# Substitutions in a minibinder against a CYTH domain-containing protein

The target was a CYTH domain-containing protein from Candidatus Coprosoma intestinipullorum.

Target sequence: MEYEYSFKVDSLDEYKKYCEENGYEKRLEYDQVRELFTSDNKVLARITTTKTGENTDVFLDFKDDDDSDKVYKESRETIPLKVTDENRRAIDSILNILGYKKKKHLVRTRYIYKKGRVKFEMDDYREPEIMHVVAIEGDRDEVTKVYNEIK

Starting binder sequence: DDIRVFVERGDDGDYWAYIYFNGRHIRIFIPAASALSARTFIRIYRELDSFTDDEKIRILLLVARQLARLRRR

This is the structural model for those sequences.
Amino acid sequence: MEYEYSFKVDSLDEYKKYCEENGYEKRLEYDQVRELFTSDNKVLARITTTKTGENTDVFLDFKDDDDSDKVYKESRETIPLKVTDENRRAIDSILNILGYKKKKHLVRTRYIYKKGRVKFEMDDYREPEIMHVVAIEGDRDEVTKVYNEIK
Amino acid sequence: DDIRVFVERGDDGDYWAYIYFNGRHIRIFIPAASALSARTFIRIYRELDSFTDDEKIRILLLVARQLARLRRR
């Protein structure tokens, strides 16, 4: 069972320093553009382009957006489907038949630090606005302990 | 080889999707109330574990198109 604490911060620097001083390994740094699609239901559709160095991957997933636990929650995401030049039109057709409309997009750089079963996701958003977000993921007790240590 | 998809409306107004491959088939029940919903398509996707991602997308598109056609009647 996986939990997440997510919160806005003024800078990612102190959280990167915390991770480095507490034995977390920097695992990944990548740039993302995420397209968000909504319909009349509460399930969000997302197409995410991720660039890691010179590699680019595009994935479709769906996320249950009806969750009242905003501080921490279980993940309700589907397993991602790879989007290719060959299948993108079919994916667009499926989304259209299901009633999805593009509502917004996000542009960010994501940093991943990990220690054991605890993961930090640190986002540097550039669109729709400049914003910094830290998310701590893992077992509820471990995530809660780490969150209390840093706040 | 070839994947064939057939969707029909049942006697009670719900739907059945038949997916034929390699001499076998999968039959999937689709409630009418939720037929064109993301949750139904996510469930169908999960039942296609033995297919490649491209095959899954093709199957989902064929199901979606046939459901949309049947619902217009």

All structures and binding outcomes described here were computed, not measured.

Trial 1. With glutamate in place of binder Tyr45, leucine in place of Asp54 and aspartate in place of Ala68, predicted recognition of the target was far poorer than for the starting design, the initial reference. Tyr45 had packed against target Leu81, Asp54 had hydrogen-bonded to target Asn87, and Ala68 had grazed target Ile97. No reliable complex emerged, possibly because acidic groups suited those nonpolar neighbors poorly and leucine could not supply the hydrogen bond.

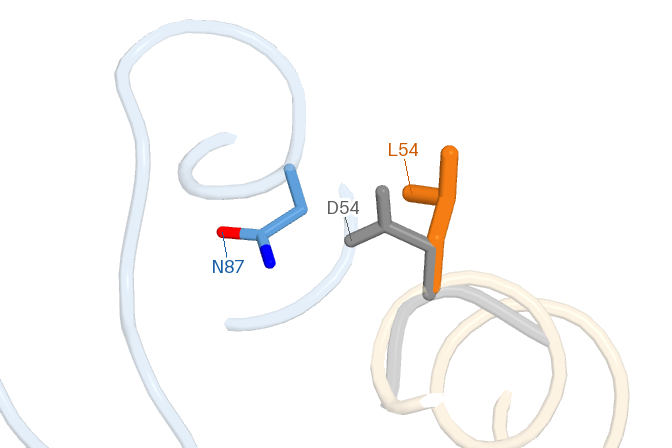
Leucine (orange) in place of Asp54 (gray) near target Asn87 (blue), overlaid on the reference pose. In every panel, a dashed line is a polar contact in that particular model; only those that persist from model to model count as bonds in the text.

Trial 2. For leucine in place of both Phe41 and Tyr45, and lysine in place of Ile57, computed binding weakened greatly relative to the reference. The aromatic rings had met target Leu98 and Leu81, respectively, while Ile57 had nestled among target Leu81, Asn87, Ala90 and Ile91. Burying a charge there was probably costly, although the variant's placement was uncertain.

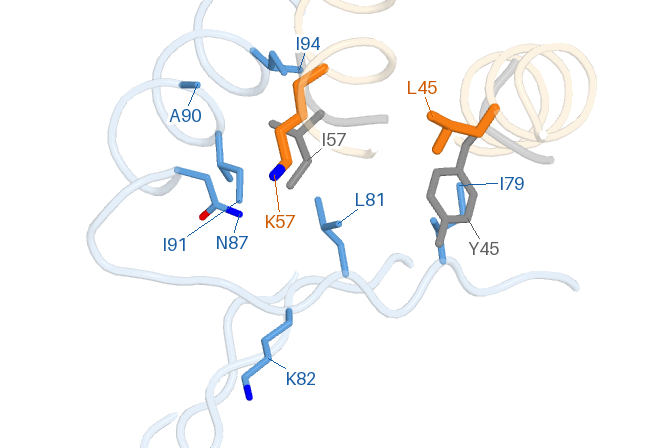
Lysine in place of Ile57 and leucine in place of Tyr45, near target Leu81, Asn87 and Ile91.

Trial 3. Isoleucine in place of Ala38, glutamine in place of Phe41 and glutamate in place of Arg65 made a predicted loser for binding, by a wide margin. Ala38 had rested against target Phe62 and Tyr100, and Arg65 had brushed target Ser93 and Ile97. Crowding at position 38 or loss of the nonpolar Phe41 ring might explain why no dependable pose resulted.

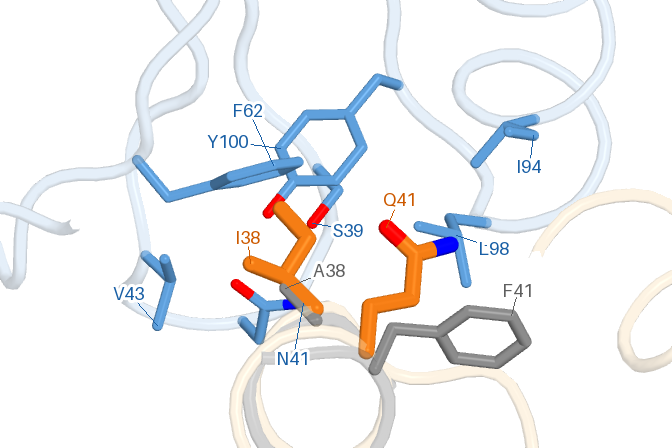
Isoleucine in place of Ala38 and glutamine in place of Phe41, overlaid on the reference pose near target Phe62, Leu98 and Tyr100.

Trial 4. With tyrosine in place of Arg39, methionine in place of Ile57 and arginine in place of Leu60, modelled recognition was far poorer. The substitutions removed a salt bridge to target Asp64, reshaped a packed side chain and put a charge where Leu60 had skimmed target Ile94. The binder could not be placed reliably, and any of these could have contributed.

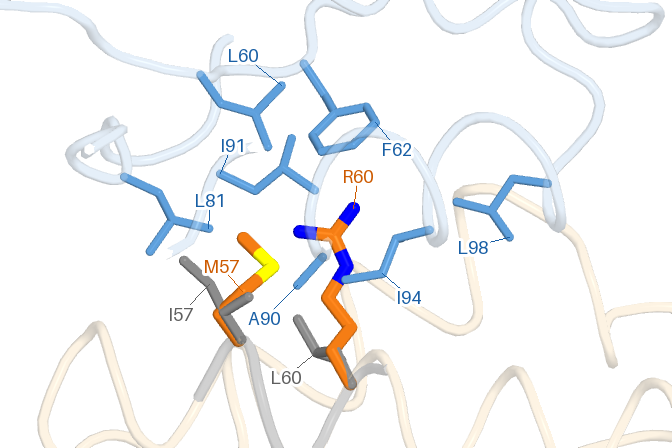
Methionine in place of Ile57 and arginine in place of Leu60, overlaid on the reference pose near target Leu81, Ile91 and Ile94.

Trial 5. For arginine in place of Ala68, predicted binding was essentially unchanged relative to the reference. The longer side chain, on the binder's second helix, turned a glancing contact with target Ile97 into packing. That alone apparently added little, and it was not retained.

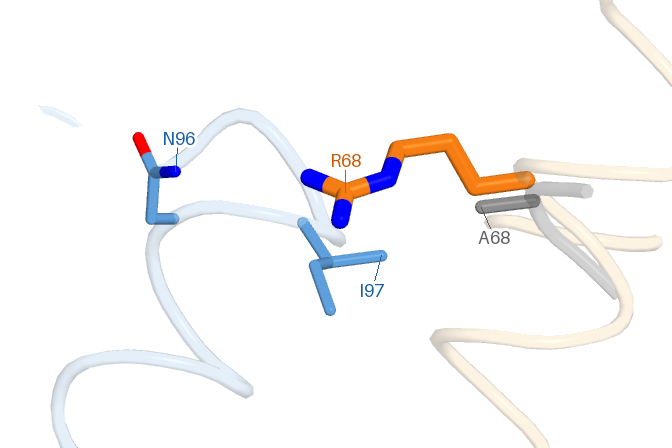
Arginine in place of Ala68, near target Asn96 and Ile97.

Trial 6. Asparagine in place of Asp2, valine in place of Ile57 and lysine in place of Ala68 made a predicted winner, which became the reference. The smaller Val57 kept isoleucine's packing partners, Lys68 lay against target Ile97, and position 2 made no stable contact. Binder Asp53 also gained a hydrogen bond to the backbone of target Lys82. No single substitution could be credited.

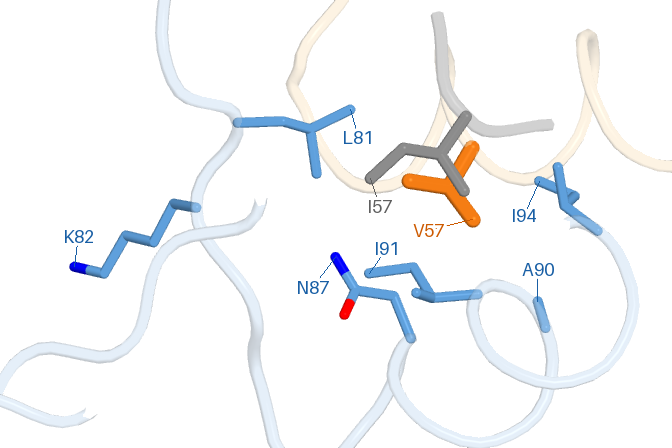
Valine in place of Ile57, near target Leu81, Asn87, Ala90 and Ile91.

Trial 7. With serine in place of Asp54, predicted recognition was poorer. On the second helix, Asp54 had hydrogen-bonded to target Thr84 and Asn87 despite the nearby like charge of target Glu86. Serine, perhaps too short, held neither bond, and binder Val57 lost its contact with target Asn87.

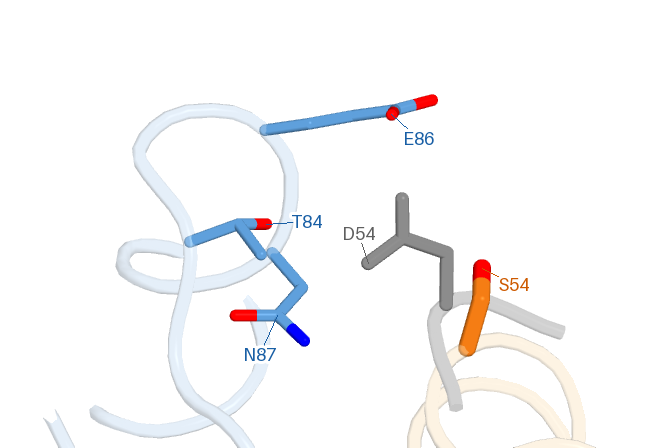
Serine in place of Asp54, near target Thr84, Glu86 and Asn87.

Trial 8. For glycine in place of Asp53, computed binding weakened relative to the reference. The hydrogen bond to the backbone of target Lys82 disappeared, leaving only a faint contact with target Leu81. Glycine's flexibility may also have loosened the second helix.

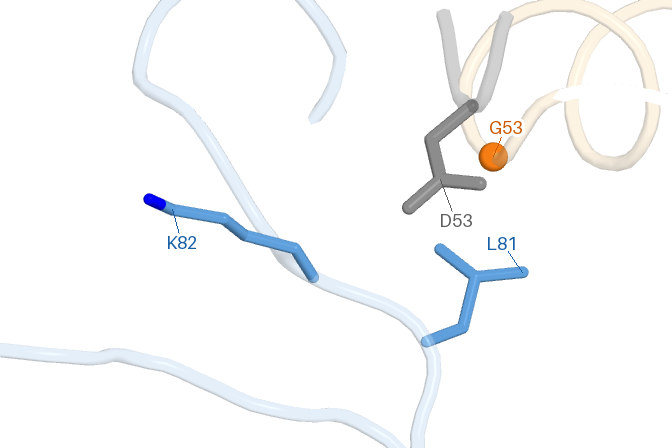
Glycine in place of Asp53, near target Leu81 and Lys82.

Trial 9. Alanine in place of Asp54 was a predicted loser for binding. The hydrogen bonds again vanished, and binder Val57 stopped packing against target Asn87 and Ala90. In this reference, aspartate's bonds apparently outweighed any repulsion from target Glu86.

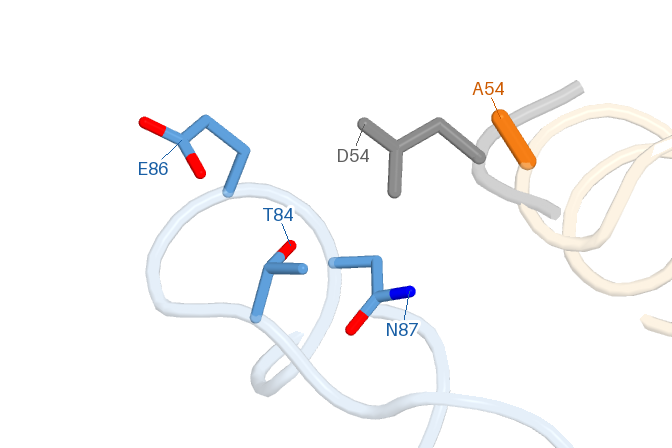
Alanine in place of Asp54, near target Thr84, Glu86 and Asn87.

Trial 10. With aspartate in place of Leu36, histidine in place of Leu60 and glutamine in place of Lys68, modelled recognition was far poorer. Leu36, in a loop, had lightly touched target Ile97 and Leu98, on the helix that Leu60 and Lys68 also met. No trustworthy pose remained, plausibly because polar replacements for the leucines mismatched this hydrophobic face.

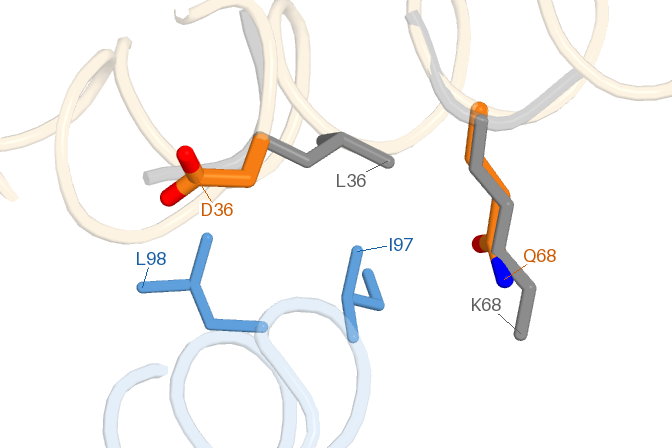
Aspartate in place of Leu36 and glutamine in place of Lys68, overlaid on the reference pose near target Ile97 and Leu98.

Trial 11. For aspartate in place of Ala38, predicted binding weakened relative to the reference. This first-helix alanine had packed against target Val43 and Phe62. Aspartate kept the Phe62 contact and hydrogen-bonded to target Tyr100, but lost Val43. The new bond probably did not repay the cost of stripping water from a carboxylate.

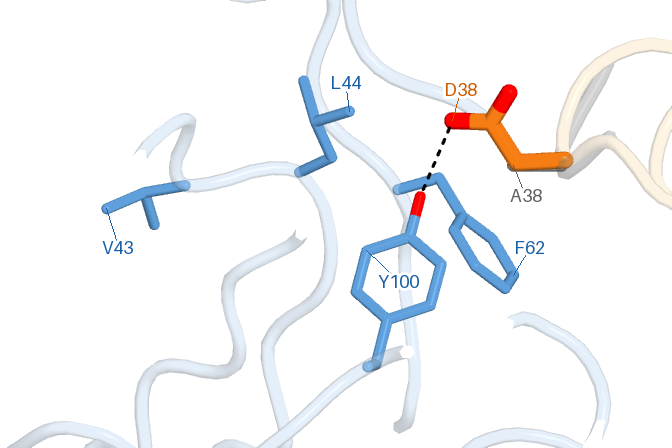
Aspartate in place of Ala38, near target Val43, Leu44, Phe62 and Tyr100.

Trial 12. Leucine in place of Ala38, with lysine in place of both Leu60 and Arg65, was a heavy loser for predicted binding. The original residues had adjoined target Phe62, Ile94 and Ile97, respectively. Bulk at position 38 and charge at 60 were plausible causes, but the variant's pose was too uncertain to interpret.

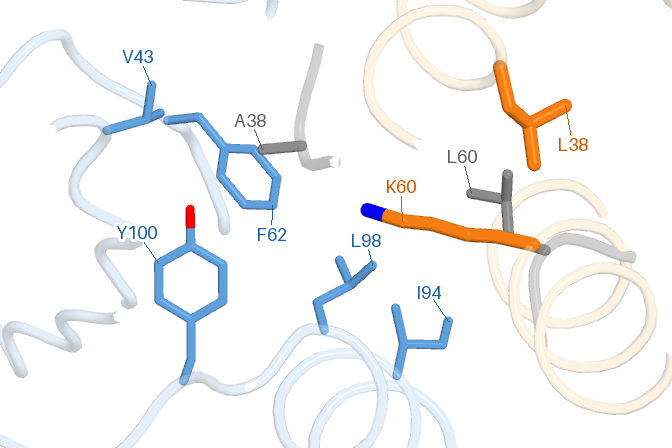
Leucine in place of Ala38 and lysine in place of Leu60, overlaid on the reference pose near target Val43, Phe62 and Ile94.

Trial 13. With serine in place of Asp1, arginine in place of Glu8 and glutamine in place of Arg73, predicted recognition was better, and this variant became the reference. None of these positions steadily touched the target before or after. Binder Tyr45 gained a hydrogen bond to the backbone of target Ile79, but the contacts did not explain how the substitutions helped.

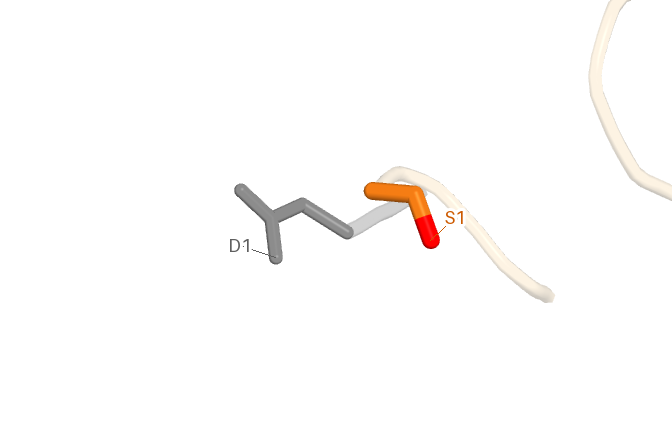
Serine in place of Asp1, with the earlier binder overlaid on the new pose and no target residue near enough to draw.

Trial 14. For isoleucine in place of Tyr45, computed binding improved, giving a new reference. This first-helix position gave up its hydrogen bond and packing with target Ile79, kept target Leu81 and reached target Phe62. Binder Phe41 also gained packing against Phe62, and binder Leu36 against target Leu98. Binder Ala38 lost target Val43, but its backbone hydrogen-bonded to target Tyr100. The compact, branched side chain may have let the helix settle more snugly.

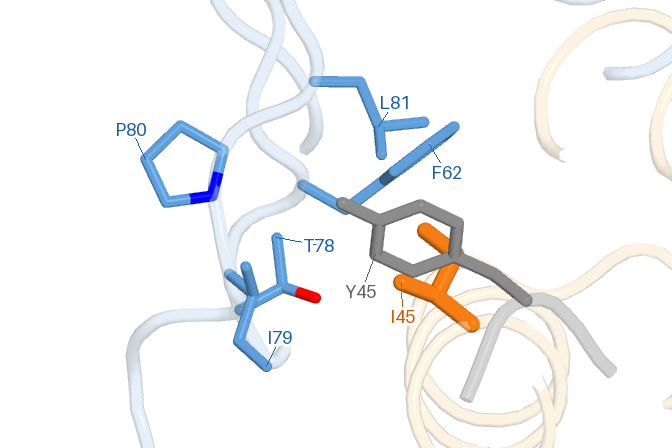
Isoleucine in place of Tyr45, near target Phe62, Ile79 and Leu81.

Trial 15. Glutamine in place of Arg39, methionine in place of Asp53 and valine in place of Leu60 made a predicted loser by a large margin, with no reliable pose. Methionine could not reproduce aspartate's hydrogen bond to target Lys82, and valine may have fallen short of target Ile94, against which Leu60 had packed. Arg39 had only grazed target Asp64 and Asp66.

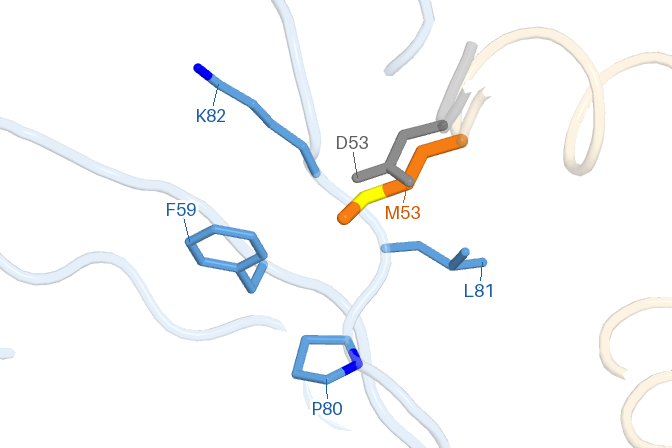
Methionine in place of Asp53, near target Pro80, Leu81 and Lys82.

Trial 16. With arginine in place of Trp16, alanine in place of Leu61 and leucine in place of Arg65, predicted recognition was intact, and the reference stood. Ala61 kept target Ile94 but lost Ala90 and Ser93. Position 65 still brushed target Ile97, and position 16 had no lasting contact. Other contacts shifted, perhaps in compensation: binder Leu36 moved from target Leu98 to Ile97, and binder Ala38 and Arg39 met target Val43, while Ala38's bond to target Tyr100 and Phe41's packing against target Phe62 lapsed.

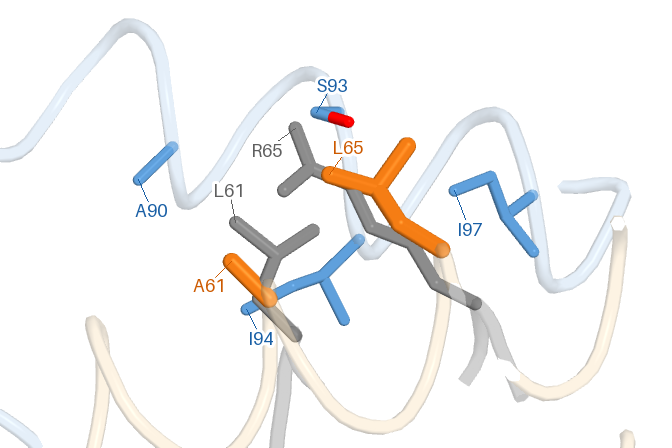
Alanine in place of Leu61 and leucine in place of Arg65, near target Ala90, Ser93, Ile94 and Ile97.

Trial 17. For valine in place of Ile19, glycine in place of Ala32 and serine in place of Asp54, computed binding was about unchanged, and the reference was kept. Positions 19 and 32 made no stable target contact, and serine lost the bond to target Asn87. This perhaps mattered less than in trial 7 because Asp54 no longer also bonded to target Thr84, although the accompanying substitutions could have compensated.

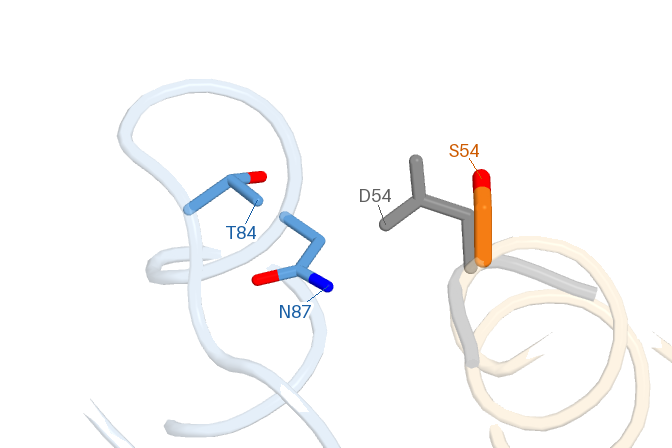
Serine in place of Asp54, near target Thr84 and Asn87.

Trial 18. Tyrosine in place of Ile45, serine in place of Asp54 and tryptophan in place of Leu60 made a heavy loser for predicted binding. The replaced residues had engaged target Phe62, Leu81, Asn87 and Ile94, and no credible complex remained. Tyrosine reversed an earlier gain and tryptophan may have crowded Ile94, but their effects were not separated.

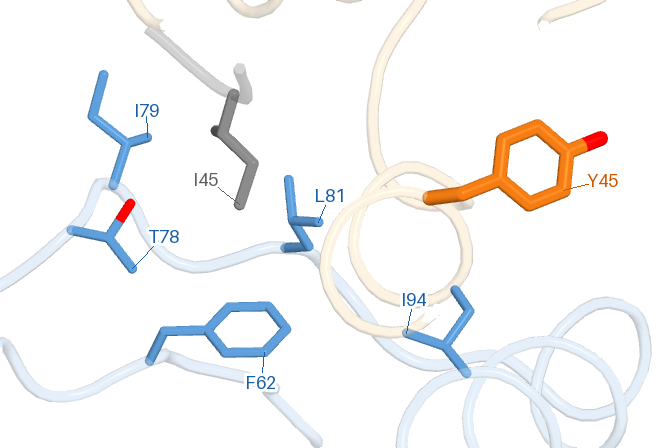
Tyrosine in place of Ile45, overlaid on the reference pose near target Phe62, Ile79 and Leu81.

The best design came from trial 14, with predicted binding far better than at the start. It carried forward Ser1, Asn2, Arg8, Ile45, Val57, Lys68 and Gln73.

Final binder sequence: SNIRVFVRRGDDGDYWAYIYFNGRHIRIFIPAASALSARTFIRIIRELDSFTDDEKVRILLLVARQLKRLRRQ

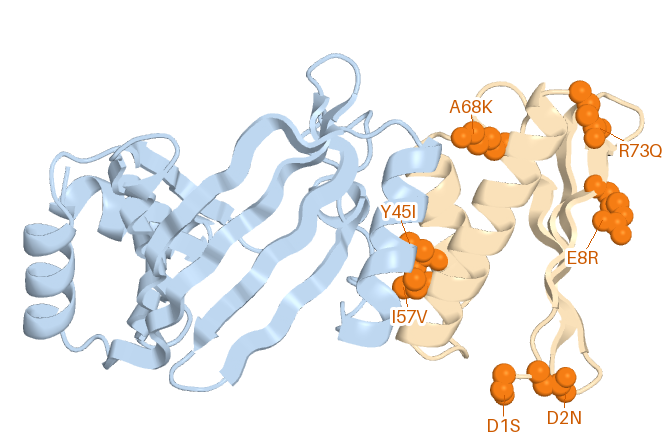
The final complex, with the target pale blue, the binder pale orange and side chains differing from the start as orange spheres.

Overall, the predictions favored two helices presenting a largely nonpolar face. On the first, small Ala38 fitted against target Leu44, Phe62 and Tyr100, while hydrophobic Phe41, Ile42 and Ile45 gathered around Phe62, with isoleucine preferred to tyrosine at 45. On the second, aliphatic Val57, Leu60, Leu61 and Ala64, joined by Lys68 and the loop residue Leu36, covered the target helix from Asn87 to Leu98. Positions 61 and 68 tolerated some variation.

The predictions also favored hydrogen-bonding aspartates at binder position 53, for the backbone of target Lys82, and less consistently at 54, for target Asn87. They disfavored aspartate at 38 and glycine at 53. Bulk at 38, polar or charged residues at 36, 41, 45 or 57, and every tested replacement of Leu60 also appeared best avoided, although that evidence came only from combined substitutions.